# Mutating an antibody Fv against a Crocinitomicaceae monooxygenase

The target is the antibiotic biosynthesis monooxygenase from Crocinitomicaceae bacterium.

Target sequence: MSLTRIVKLSISSSEHLSFEQFFGENRKVILSFEGCKHVELLKSSGDVYFTYSIWDNETSLNAYRNSTPFERIWSKTKTFFSGKPEAWSLDKINYE

Starting Fv, numbered sequentially along its heavy (H:) and light (L:) chains: VH: QVQLVQSGAEVKKPGSSVKVSCKASGGFNDKNVLSWVRQAPGQGLEWMGGINLRFKTPNYAQKFQGRVTITADESSAYMELSSLRSEDTAVYYCATHSMNSDGGRSFYWGQGTLVTVSS VL: DIQMTQSPSTLSASVGDRVTITCRASQNVYDDLAWYQQKPGKAPNLLIYKASNLKTGVPSRFSGSGSGTEFTLTISSLQPDDLATYYCQQYYYALTFGQGTKVEVK

Backbone model:
């Protein structure tokens, strides 16, 4: 059973393009981790973004979150924030 | 400067559990991950697992999955190993990391805790 | 899982010799590699981080090189105090150690 990870990020309005470029540069790094199946960035019409990723399980997600690349990416990502992040680990509800 | 102080040596019987603690003087300020590493007599260093100190989320080496539990609060971390066997006799170290200004990692190690498993 | 392979496992050398220890990673770890020295009964001491950066206070006879999958620790002139076991450790993923290299002084 796969795990869906959603992270809500509030990004300062002057930093949108820089943040989008930074995410694009690092997307492949995240995908290179064993058990990562998908990574994308979703933008609202305002300052809110969501990262959407799919992982084999919580173990694979936590292996990434405890890694050196995560630490580097997150440290930089925090510099773009206009508000506190929120995150959810979710089970997909399947409808035929 | 982080100083990590671990709990004292333990002698355990096979089948029991042990919980080793690791206290950071002044807390885990600016640290992202704390790891547990063990070393059996005459053997090399073996990573058991770690915990994200900000999110309190653990990850484990496959070998120890199901037997090890790692937890932490703002100044202490804990490693519990269950179903002990004689092969688990080792010195258990905690180690924490911080990012250097040049993008590397500095590692700070506890003094080690000897756990002896014998009948 | 990423594997780290050190060679040699044991090394005997004379005081003043140049000593070289190699470490290979099964996957690219970039330069996220550390070298440790461990003496009996003691916790490991960091020598080198980020493949080639000497930790403050470590003697300049120690140096590190390499990137990607191959790395080298060099002791330019072996001293009696360098009797120890040396470990490479990648930290790009989780933490994985080489099996160690025991250095004996003749």
């Amino acid at each position: 059973m796969s795990l869906t990870r959603i992270v809500k990020l509030s990004i300062s309005s002057s930093e949108h393009l820089s943040f989008e470029q930074f995410f694009g540069e690092n997307r492949k790094v995240i995908l290179s981790f064993e058990g990562c199946k998908h990574v994308e960035l979703l933008k609202s019409s305002g300052d809110v973004y969501f990262t959407y990723s799919i992982w084999d399980n919580e173990t694979s997600l936590n292996a990434y979150r405890n890694s050196t690349p995560f630490e580097r990416i997150w440290s930089k990502t925090k510099t773009f924030f206009s508000g506190k992040p929120e995150a959810w680990s979710l089970d997909k509800i399947n409808y035929e | 400067q982080v100083q990590l102080v671990q709990s004292g040596a333990e002698v355990k019987k096979p089948g029991s559990s042990v919980k080793v603690s690791c206290k950071a003087s002044g807390g885990f300020n600016d640290k992202n991950v704390l790891s547990w590493v063990r070393q059996a007599p005459g053997q090399g260093l073996e990573w058991m697992g770690g915990i994200n100190l900000r999110f309190k989320t653990p990850n484990y080496a496959q070998k120890f999955q199901g037997r090890v539990t790692i937890t932490a609060d703002e100044s202490s971390a804990y490693m519990e190993l269950s179903s002990l066997r004689s092969e688990d006799t080792a010195v258990y170290y905690c180690a924490t990391h911080s990012m250097n200004s040049d993008g590397g990692r500095s590692f700070y190690w506890g003094q080690g805790t000897l756990v002896t498993v014998s009948s | 899982d990423i594997q780290m392979t050190q060679s040699p496992s044991t090394l005997s050398a004379s005081v003043g010799d140049r000593v070289t220890i190699t470490c290979r990673a099964s996957q690219n770890v970039y330069d996220d590699l550390a070298w440790y020295q461990q003496k009996p009964g003691k916790a490991p001491n960091l020598l080198i981080y980020k493949a080639s950066n000497l930790k403050t206070g470590v003697p300049s006879r120690f140096s590190g090189s390499g990137s990607g999958t191959e790395f080298t620790l060099t002791i330019s002139s072996l001293q009696p105090d360098d009797l120890a076991t040396y470990y490479c450790q990648q930290y790009y993923y989780a933490l994985t150690f080489g099996q160690g290299t025991k250095v004996e002084v003749k």

All structures and outcomes here are computed from models of the interface, and none is measured.

## Variant 1: H:Val33Leu

H:Val33Leu, in CDR-H1, is predicted to improve binding. Valine rests against target Asn66, and leucine keeps that contact while also reaching target Glu71. The extra carbon probably lets it fill more of the space between the two without adding a charge. This variant becomes the parent sequence, on which further mutations are made.

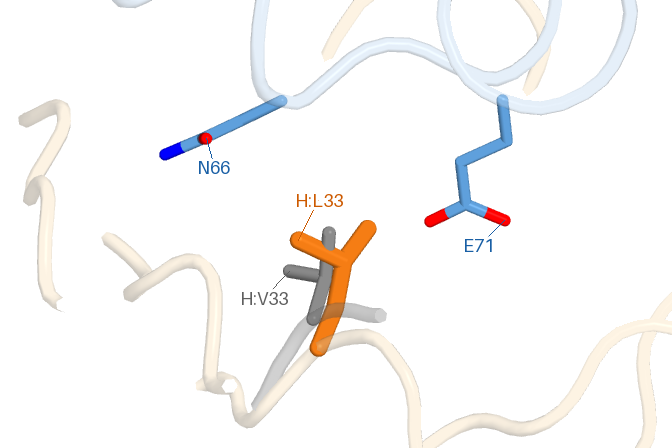
H:Val33Leu beside target Asn66 and Glu71, with the old side chain in gray, the new one in orange and target residues in blue. Each close-up shows one of several predicted models, with close polar atoms joined by dashes; the text counts only contacts that most of the models share.

## Variant 2: H:Leu33Ala, H:Asn59Trp and L:Asp32His

With H:Leu33Ala, H:Asn59Trp and L:Asp32His, predicted affinity decreases sharply. The complex cannot be modelled reliably, so only the old contacts offer clues.

Alanine is probably too short to span target Asn66 and Glu71. Tryptophan puts a large ring where H:Asn59 fits against target Asn62 and Ala63 and hydrogen-bonds to Asn66. Histidine removes the negative charge that pairs L:Asp32 with target Arg72. Any of these could be responsible, and none is kept.

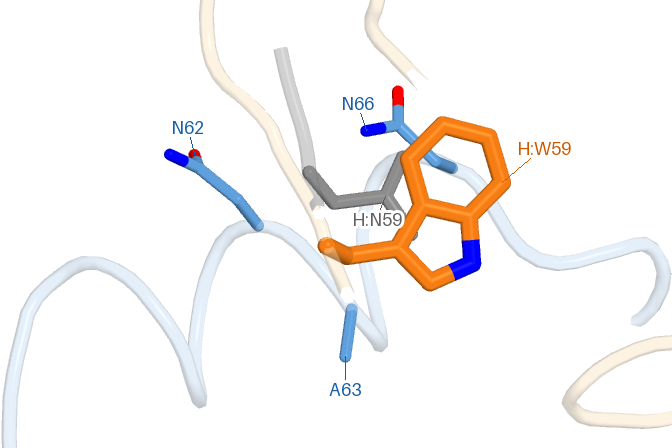
H:Asn59Trp with target Asn62, Ala63 and Asn66.

## Variant 3: H:Leu33Phe and L:Tyr92Pro

The variant carrying H:Leu33Phe and L:Tyr92Pro is predicted to bind far worse, and its placement on the target is uncertain. In the parent sequence, L:Tyr92 of CDR-L3 lies against target Pro69 and shares a backbone-to-backbone hydrogen bond with Thr68. Proline lacks both the aromatic ring and a backbone NH, so it may disrupt this arrangement. Phenylalanine might also crowd the space that H:Leu33 fills. Both mutations are dropped.

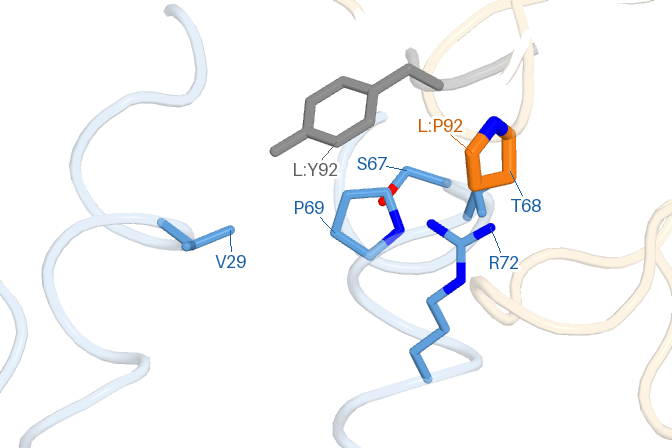
L:Tyr92Pro, overlaid on the parent's pose, with target Val29, Ser67, Thr68, Pro69 and Arg72.

## Variant 4: H:Met99Lys

H:Met99Lys, in CDR-H3, makes the modelled interaction much weaker. Methionine sits against target Glu71, so a lysine might seem well placed for a salt bridge, yet no dependable binding geometry emerges. Possibly the site needs an uncharged packing surface, with burial of a charge or repulsion from target Arg72 outweighing any attraction. Methionine stays.

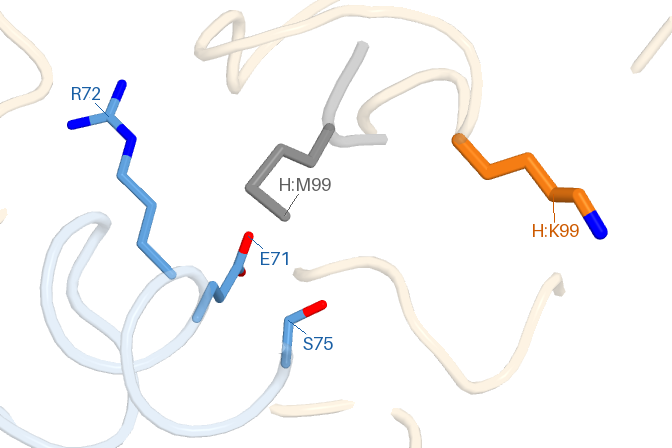
H:Met99Lys, superimposed on the parent's pose, with target Glu71, Arg72 and Ser75.

## Variant 5: H:Lys31Asn, H:Arg54Ile and H:Thr57Ala

Predicted affinity increases with H:Lys31Asn, H:Arg54Ile and H:Thr57Ala. In CDR-H2, H:Arg54 holds a positive charge close to target Lys78. Isoleucine removes that like-charge pairing and packs against target Phe70 and Trp74, whose rings suit a nonpolar neighbour.

Neither residue at H:31 makes a steady contact at this stage, and H:Ala57 keeps threonine's backbone hydrogen bond to target Asn66. That asparagine gains bonds to the backbones of H:Ile51 and H:Asn52 while losing one to H:Asn59. The isoleucine is a plausible contributor, but the effects are not separated. All three mutations enter the parent sequence.

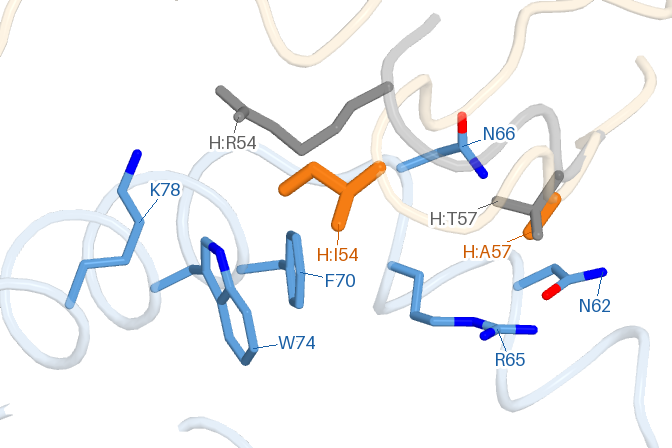
H:Thr57Ala and H:Arg54Ile with target Asn62, Arg65, Asn66, Phe70, Trp74 and Lys78.

## Variant 6: H:Phe55Trp and H:Arg105Glu

When H:Phe55Trp and H:Arg105Glu are combined, the modelled interaction gets stronger. Phenylalanine contacts target Arg65, Phe70 and Trp74, whereas the larger tryptophan keeps Trp74 and extends to Pro85 and Ala87. H:Arg105 gives up its salt bridge to target Glu71 and its hydrogen bond and packing with Thr68, and the glutamate finds no lasting partner.

Elsewhere, H:His97 now hydrogen-bonds to target Glu71, the H:Asn100 backbone bonds to Ser75, and H:Leu33 touches Ser67, while H:Gly103 loses its backbone bond to Arg72. The salt bridge thus appears dispensable in this setting, although neither mutation can be credited alone. Both join the parent sequence.

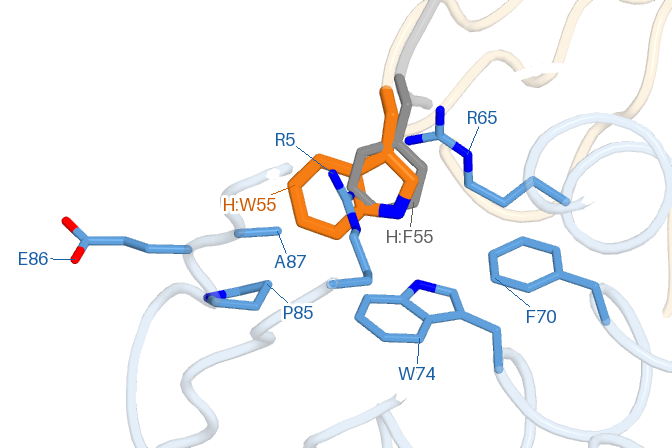
H:Phe55Trp among target residues including Arg65, Phe70, Trp74, Pro85 and Ala87.

## Variant 7: H:Phe28Leu, H:Pro58Thr and H:Met99Tyr

Together, H:Phe28Leu, H:Pro58Thr and H:Met99Tyr are predicted to impair binding. Position H:28 has no steady target contact either way, and H:Thr58 preserves the backbone bond to target Asn62.

Tyrosine keeps methionine's packing against target Glu71 and Arg72 and adds Thr68. However, the backbone hydrogen bonds from H:99 to Glu71 and from H:Asn100 to Ser75 disappear, suggesting that the bulky ring displaces CDR-H3. The parent sequence is unchanged.

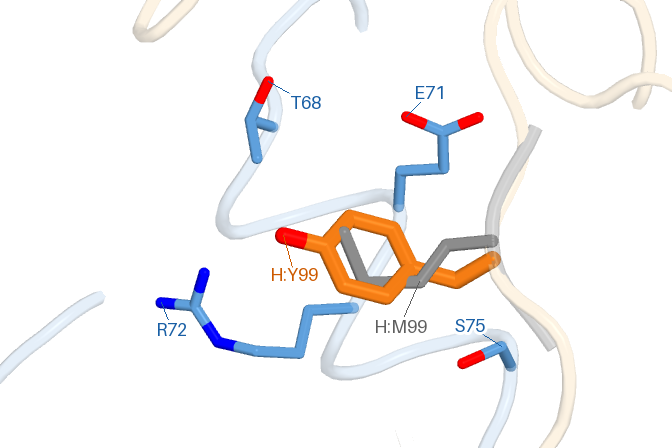
H:Met99Tyr with target Thr68, Glu71, Arg72 and Ser75.

## Variant 8: H:Pro58Thr, H:Met99Tyr and H:Gly104Asp

H:Pro58Thr, H:Met99Tyr and H:Gly104Asp bring a large decrease in predicted affinity. The same CDR-H3 backbone bonds are lost, and H:Thr58 now only grazes target Asn62 and Asn66. H:Asp104 makes no steady contact, though replacing a flexible glycine could strain the loop. New packing of H:Trp55 on target Phe70 and H:His97 on Thr68 does not compensate, and the variant is discarded.

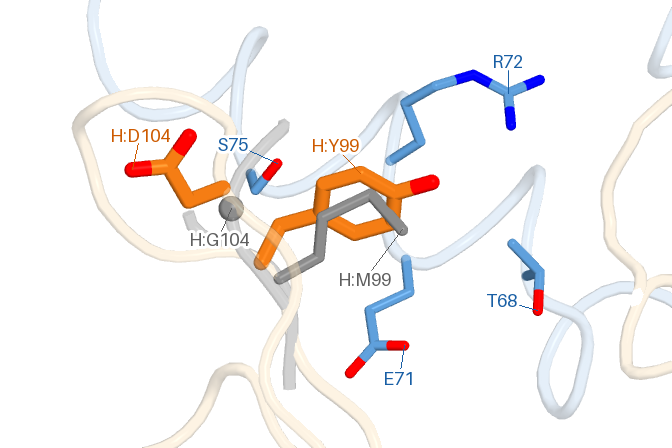
H:Met99Tyr and H:Gly104Asp with target Thr68, Glu71, Arg72 and Ser75.

## Variant 9: H:Met99Tyr

On its own, H:Met99Tyr is predicted to impair binding severely. The ring still lies against target Glu71 and Arg72, but the backbone bonds to Glu71 and Ser75 are again missing. This mutation is therefore enough to remove them, probably because a rigid ring cannot settle where flexible methionine does. It is not carried forward.

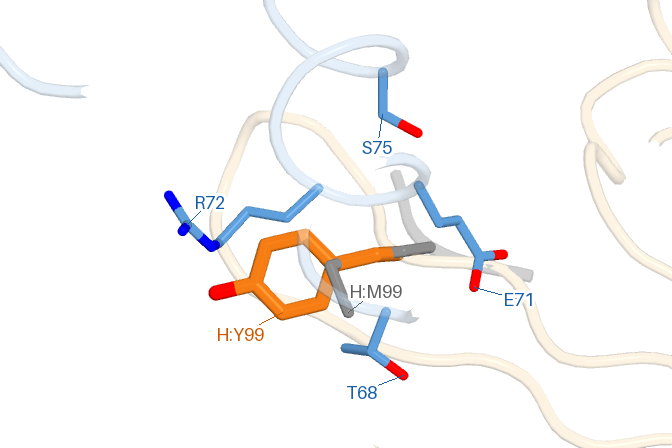
The single mutation H:Met99Tyr beside target Thr68, Glu71, Arg72 and Ser75.

## Variant 10: H:Asn32Ser, H:Pro58Thr and H:Asn100His

With H:Asn32Ser, H:Pro58Thr and H:Asn100His, the modelled interaction gets weaker. Either residue at H:32 only brushes target Glu71. H:His100 loses asparagine's backbone bond to target Ser75, a reminder that changing a side chain may move the main chain too. H:Thr58 still bonds to target Asn62 and H:Ala57 gains contact with Arg65, but H:Ile51 loses its bond to Asn66. Either lost bond could matter, and the parent sequence stands.

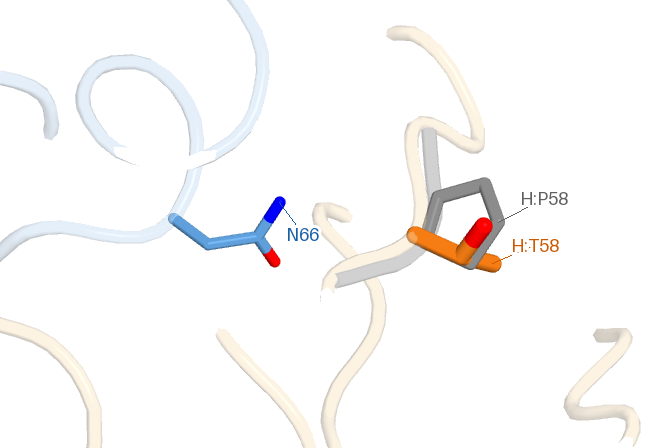
H:Pro58Thr near target Asn66.

## Variant 11: H:Ile54Gln

The H:Ile54Gln variant is predicted to bind worse. Glutamine forms a hydrogen bond to target Trp74 but gives up isoleucine's packing against Phe70 and Trp74. Since this is the only mutation, it suggests that covering the aromatic patch is worth more than a polar bond that must compete with water. Isoleucine is retained.

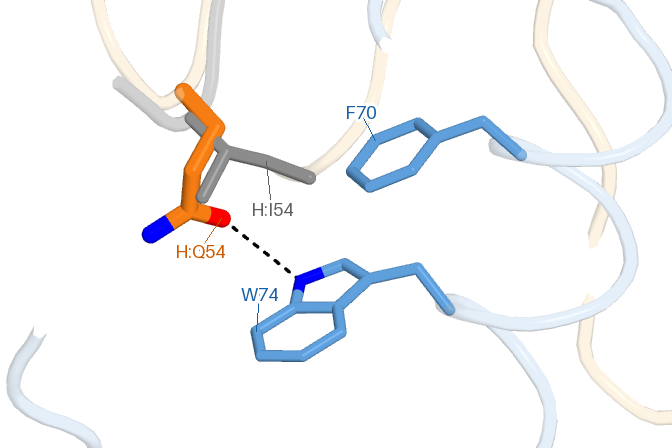
H:Ile54Gln with target Phe70 and Trp74.

## Variant 12: H:Pro58Thr, L:Asn53Thr and L:Ala94Gly

Combining H:Pro58Thr, L:Asn53Thr and L:Ala94Gly decreases predicted affinity. The light-chain contacts explain little: before and after, L:53 has no steady partner and L:94 scarcely reaches target Asn66. H:Thr58 keeps its bond to target Asn62, while H:Ala57 again gains Arg65 and H:Ile51 loses its bond to Asn66. Proline's rigidity may help shape CDR-H2, but its replacement is not isolated. None of the three is kept.

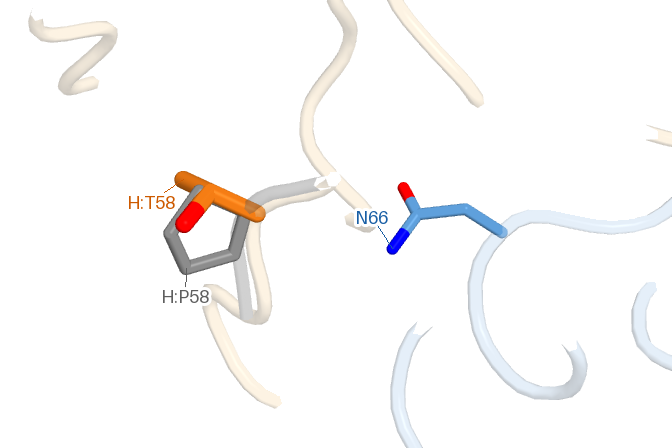
H:Pro58Thr shown with target Asn66.

## Variant 13: H:Asn31Thr, H:Leu33Pro and L:Tyr91Asp

H:Asn31Thr, H:Leu33Pro and L:Tyr91Asp leave the modelled interaction far weaker, with no trustworthy pose. All three positions touch the target in the parent sequence: H:Asn31 now rests on Ser75 and Lys78, H:Leu33 spans Asn66, Ser67 and Glu71, and L:Tyr91 holds Thr68 through packing and a backbone bond. Proline may distort CDR-H1, and a small, charged aspartate is an unlikely substitute for an aromatic surface. The variant is set aside.

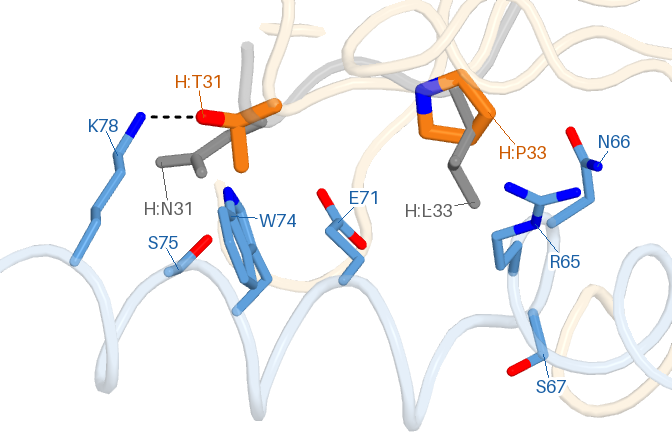
H:Leu33Pro and H:Asn31Thr with target residues including Asn66, Ser67, Glu71, Ser75 and Lys78.

## Variant 14: H:Asn31Phe, H:Ala57Gly and L:Tyr92Asp

An Fv with H:Asn31Phe, H:Ala57Gly and L:Tyr92Asp is predicted to bind much worse. H:Gly57 and L:Asp92 retain their backbone bonds, but H:31 loses its packing on target Ser75 and Lys78, as does L:92 on Phe33 and Pro69.

The pose also shifts, removing the packing of H:Leu33 on target Ser67, L:Tyr91 on Thr68 and L:Tyr93 on Phe33. Backbone bonds apparently cannot hold the orientation without the surrounding side chains. The parent sequence remains as it is.

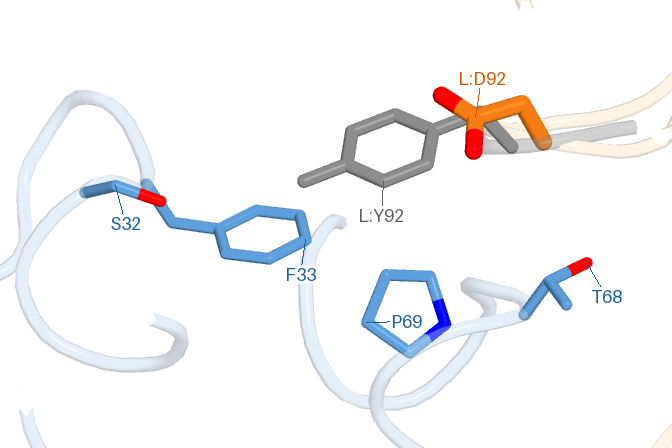
L:Tyr92Asp with target Ser32, Phe33, Thr68 and Pro69.

## Variant 15: H:Pro58Thr and H:Met99Tyr

Pairing H:Pro58Thr with H:Met99Tyr is predicted to impair binding. Tyrosine adds contact with target Thr68, but the CDR-H3 backbone bonds from H:99 and H:Asn100 are lost again. Threonine only skims target Asn62 and Asn66, and H:Ile51 loses its bond to Asn66. The contacts do not clearly explain why the penalty is smaller than for tyrosine alone. Neither mutation is adopted.

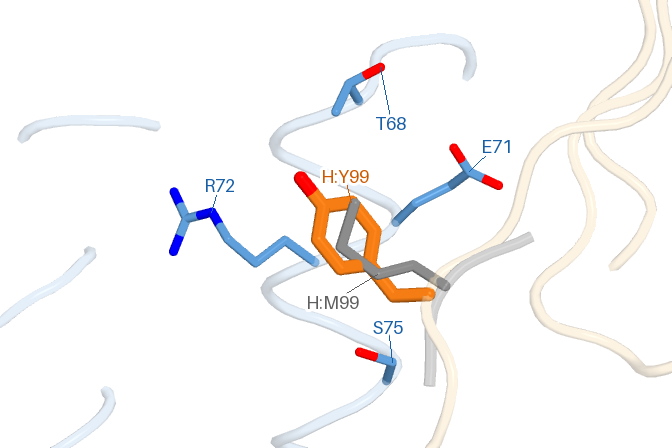
H:Met99Tyr alongside target Thr68, Glu71, Arg72 and Ser75.

## The resulting Fv and what the target wants

The best design is variant 6, which carries H:Lys31Asn, H:Val33Leu, H:Arg54Ile, H:Phe55Trp, H:Thr57Ala and H:Arg105Glu. It is predicted to bind far better than the starting Fv, and its interface is modelled with confidence.

Final sequence: VH: QVQLVQSGAEVKKPGSSVKVSCKASGGFNDNNLLSWVRQAPGQGLEWMGGINLIWKAPNYAQKFQGRVTITADESSAYMELSSLRSEDTAVYYCATHSMNSDGGESFYWGQGTLVTVSS VL: DIQMTQSPSTLSASVGDRVTITCRASQNVYDDLAWYQQKPGKAPNLLIYKASNLKTGVPSRFSGSGSGTEFTLTISSLQPDDLATYYCQQYYYALTFGQGTKVEVK

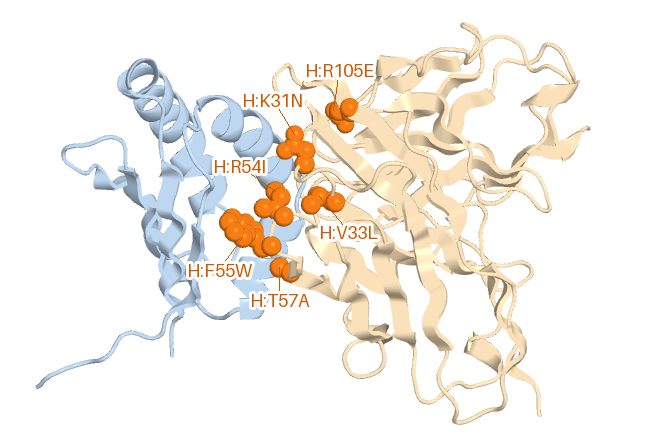
The whole final complex, with the target in pale blue, the binder in pale orange and side chains that differ from the start as orange spheres.

The predictions favor nonpolar packing from the heavy chain: leucine at H:33 against target Asn66, Ser67 and Glu71, isoleucine at H:54 on Phe70 and Trp74, and flexible methionine at H:99 against Glu71 and Arg72. Single mutations support each of these choices.

With less direct evidence, they favor tryptophan at H:55 reaching target Pro85 and Ala87, and asparagine at H:31 beside Ser75 and Lys78. In the light chain, the best model keeps tyrosines at L:91 to L:93 around target Phe33, Thr68 and Pro69, and an acidic L:32 opposite Arg72.

These side chains should leave intact the backbone hydrogen bonds from CDR-H2 to target Asn62 and Asn66, from CDR-H3 to Glu71 and Ser75, and from CDR-L3 to Thr68. The predictions argue against lysine or tyrosine at H:99 and polar or positive residues at H:54. Proline at H:33 or L:92, aspartate at L:91 or L:92, and threonine at H:58 also call for caution, although each appears only alongside other mutations.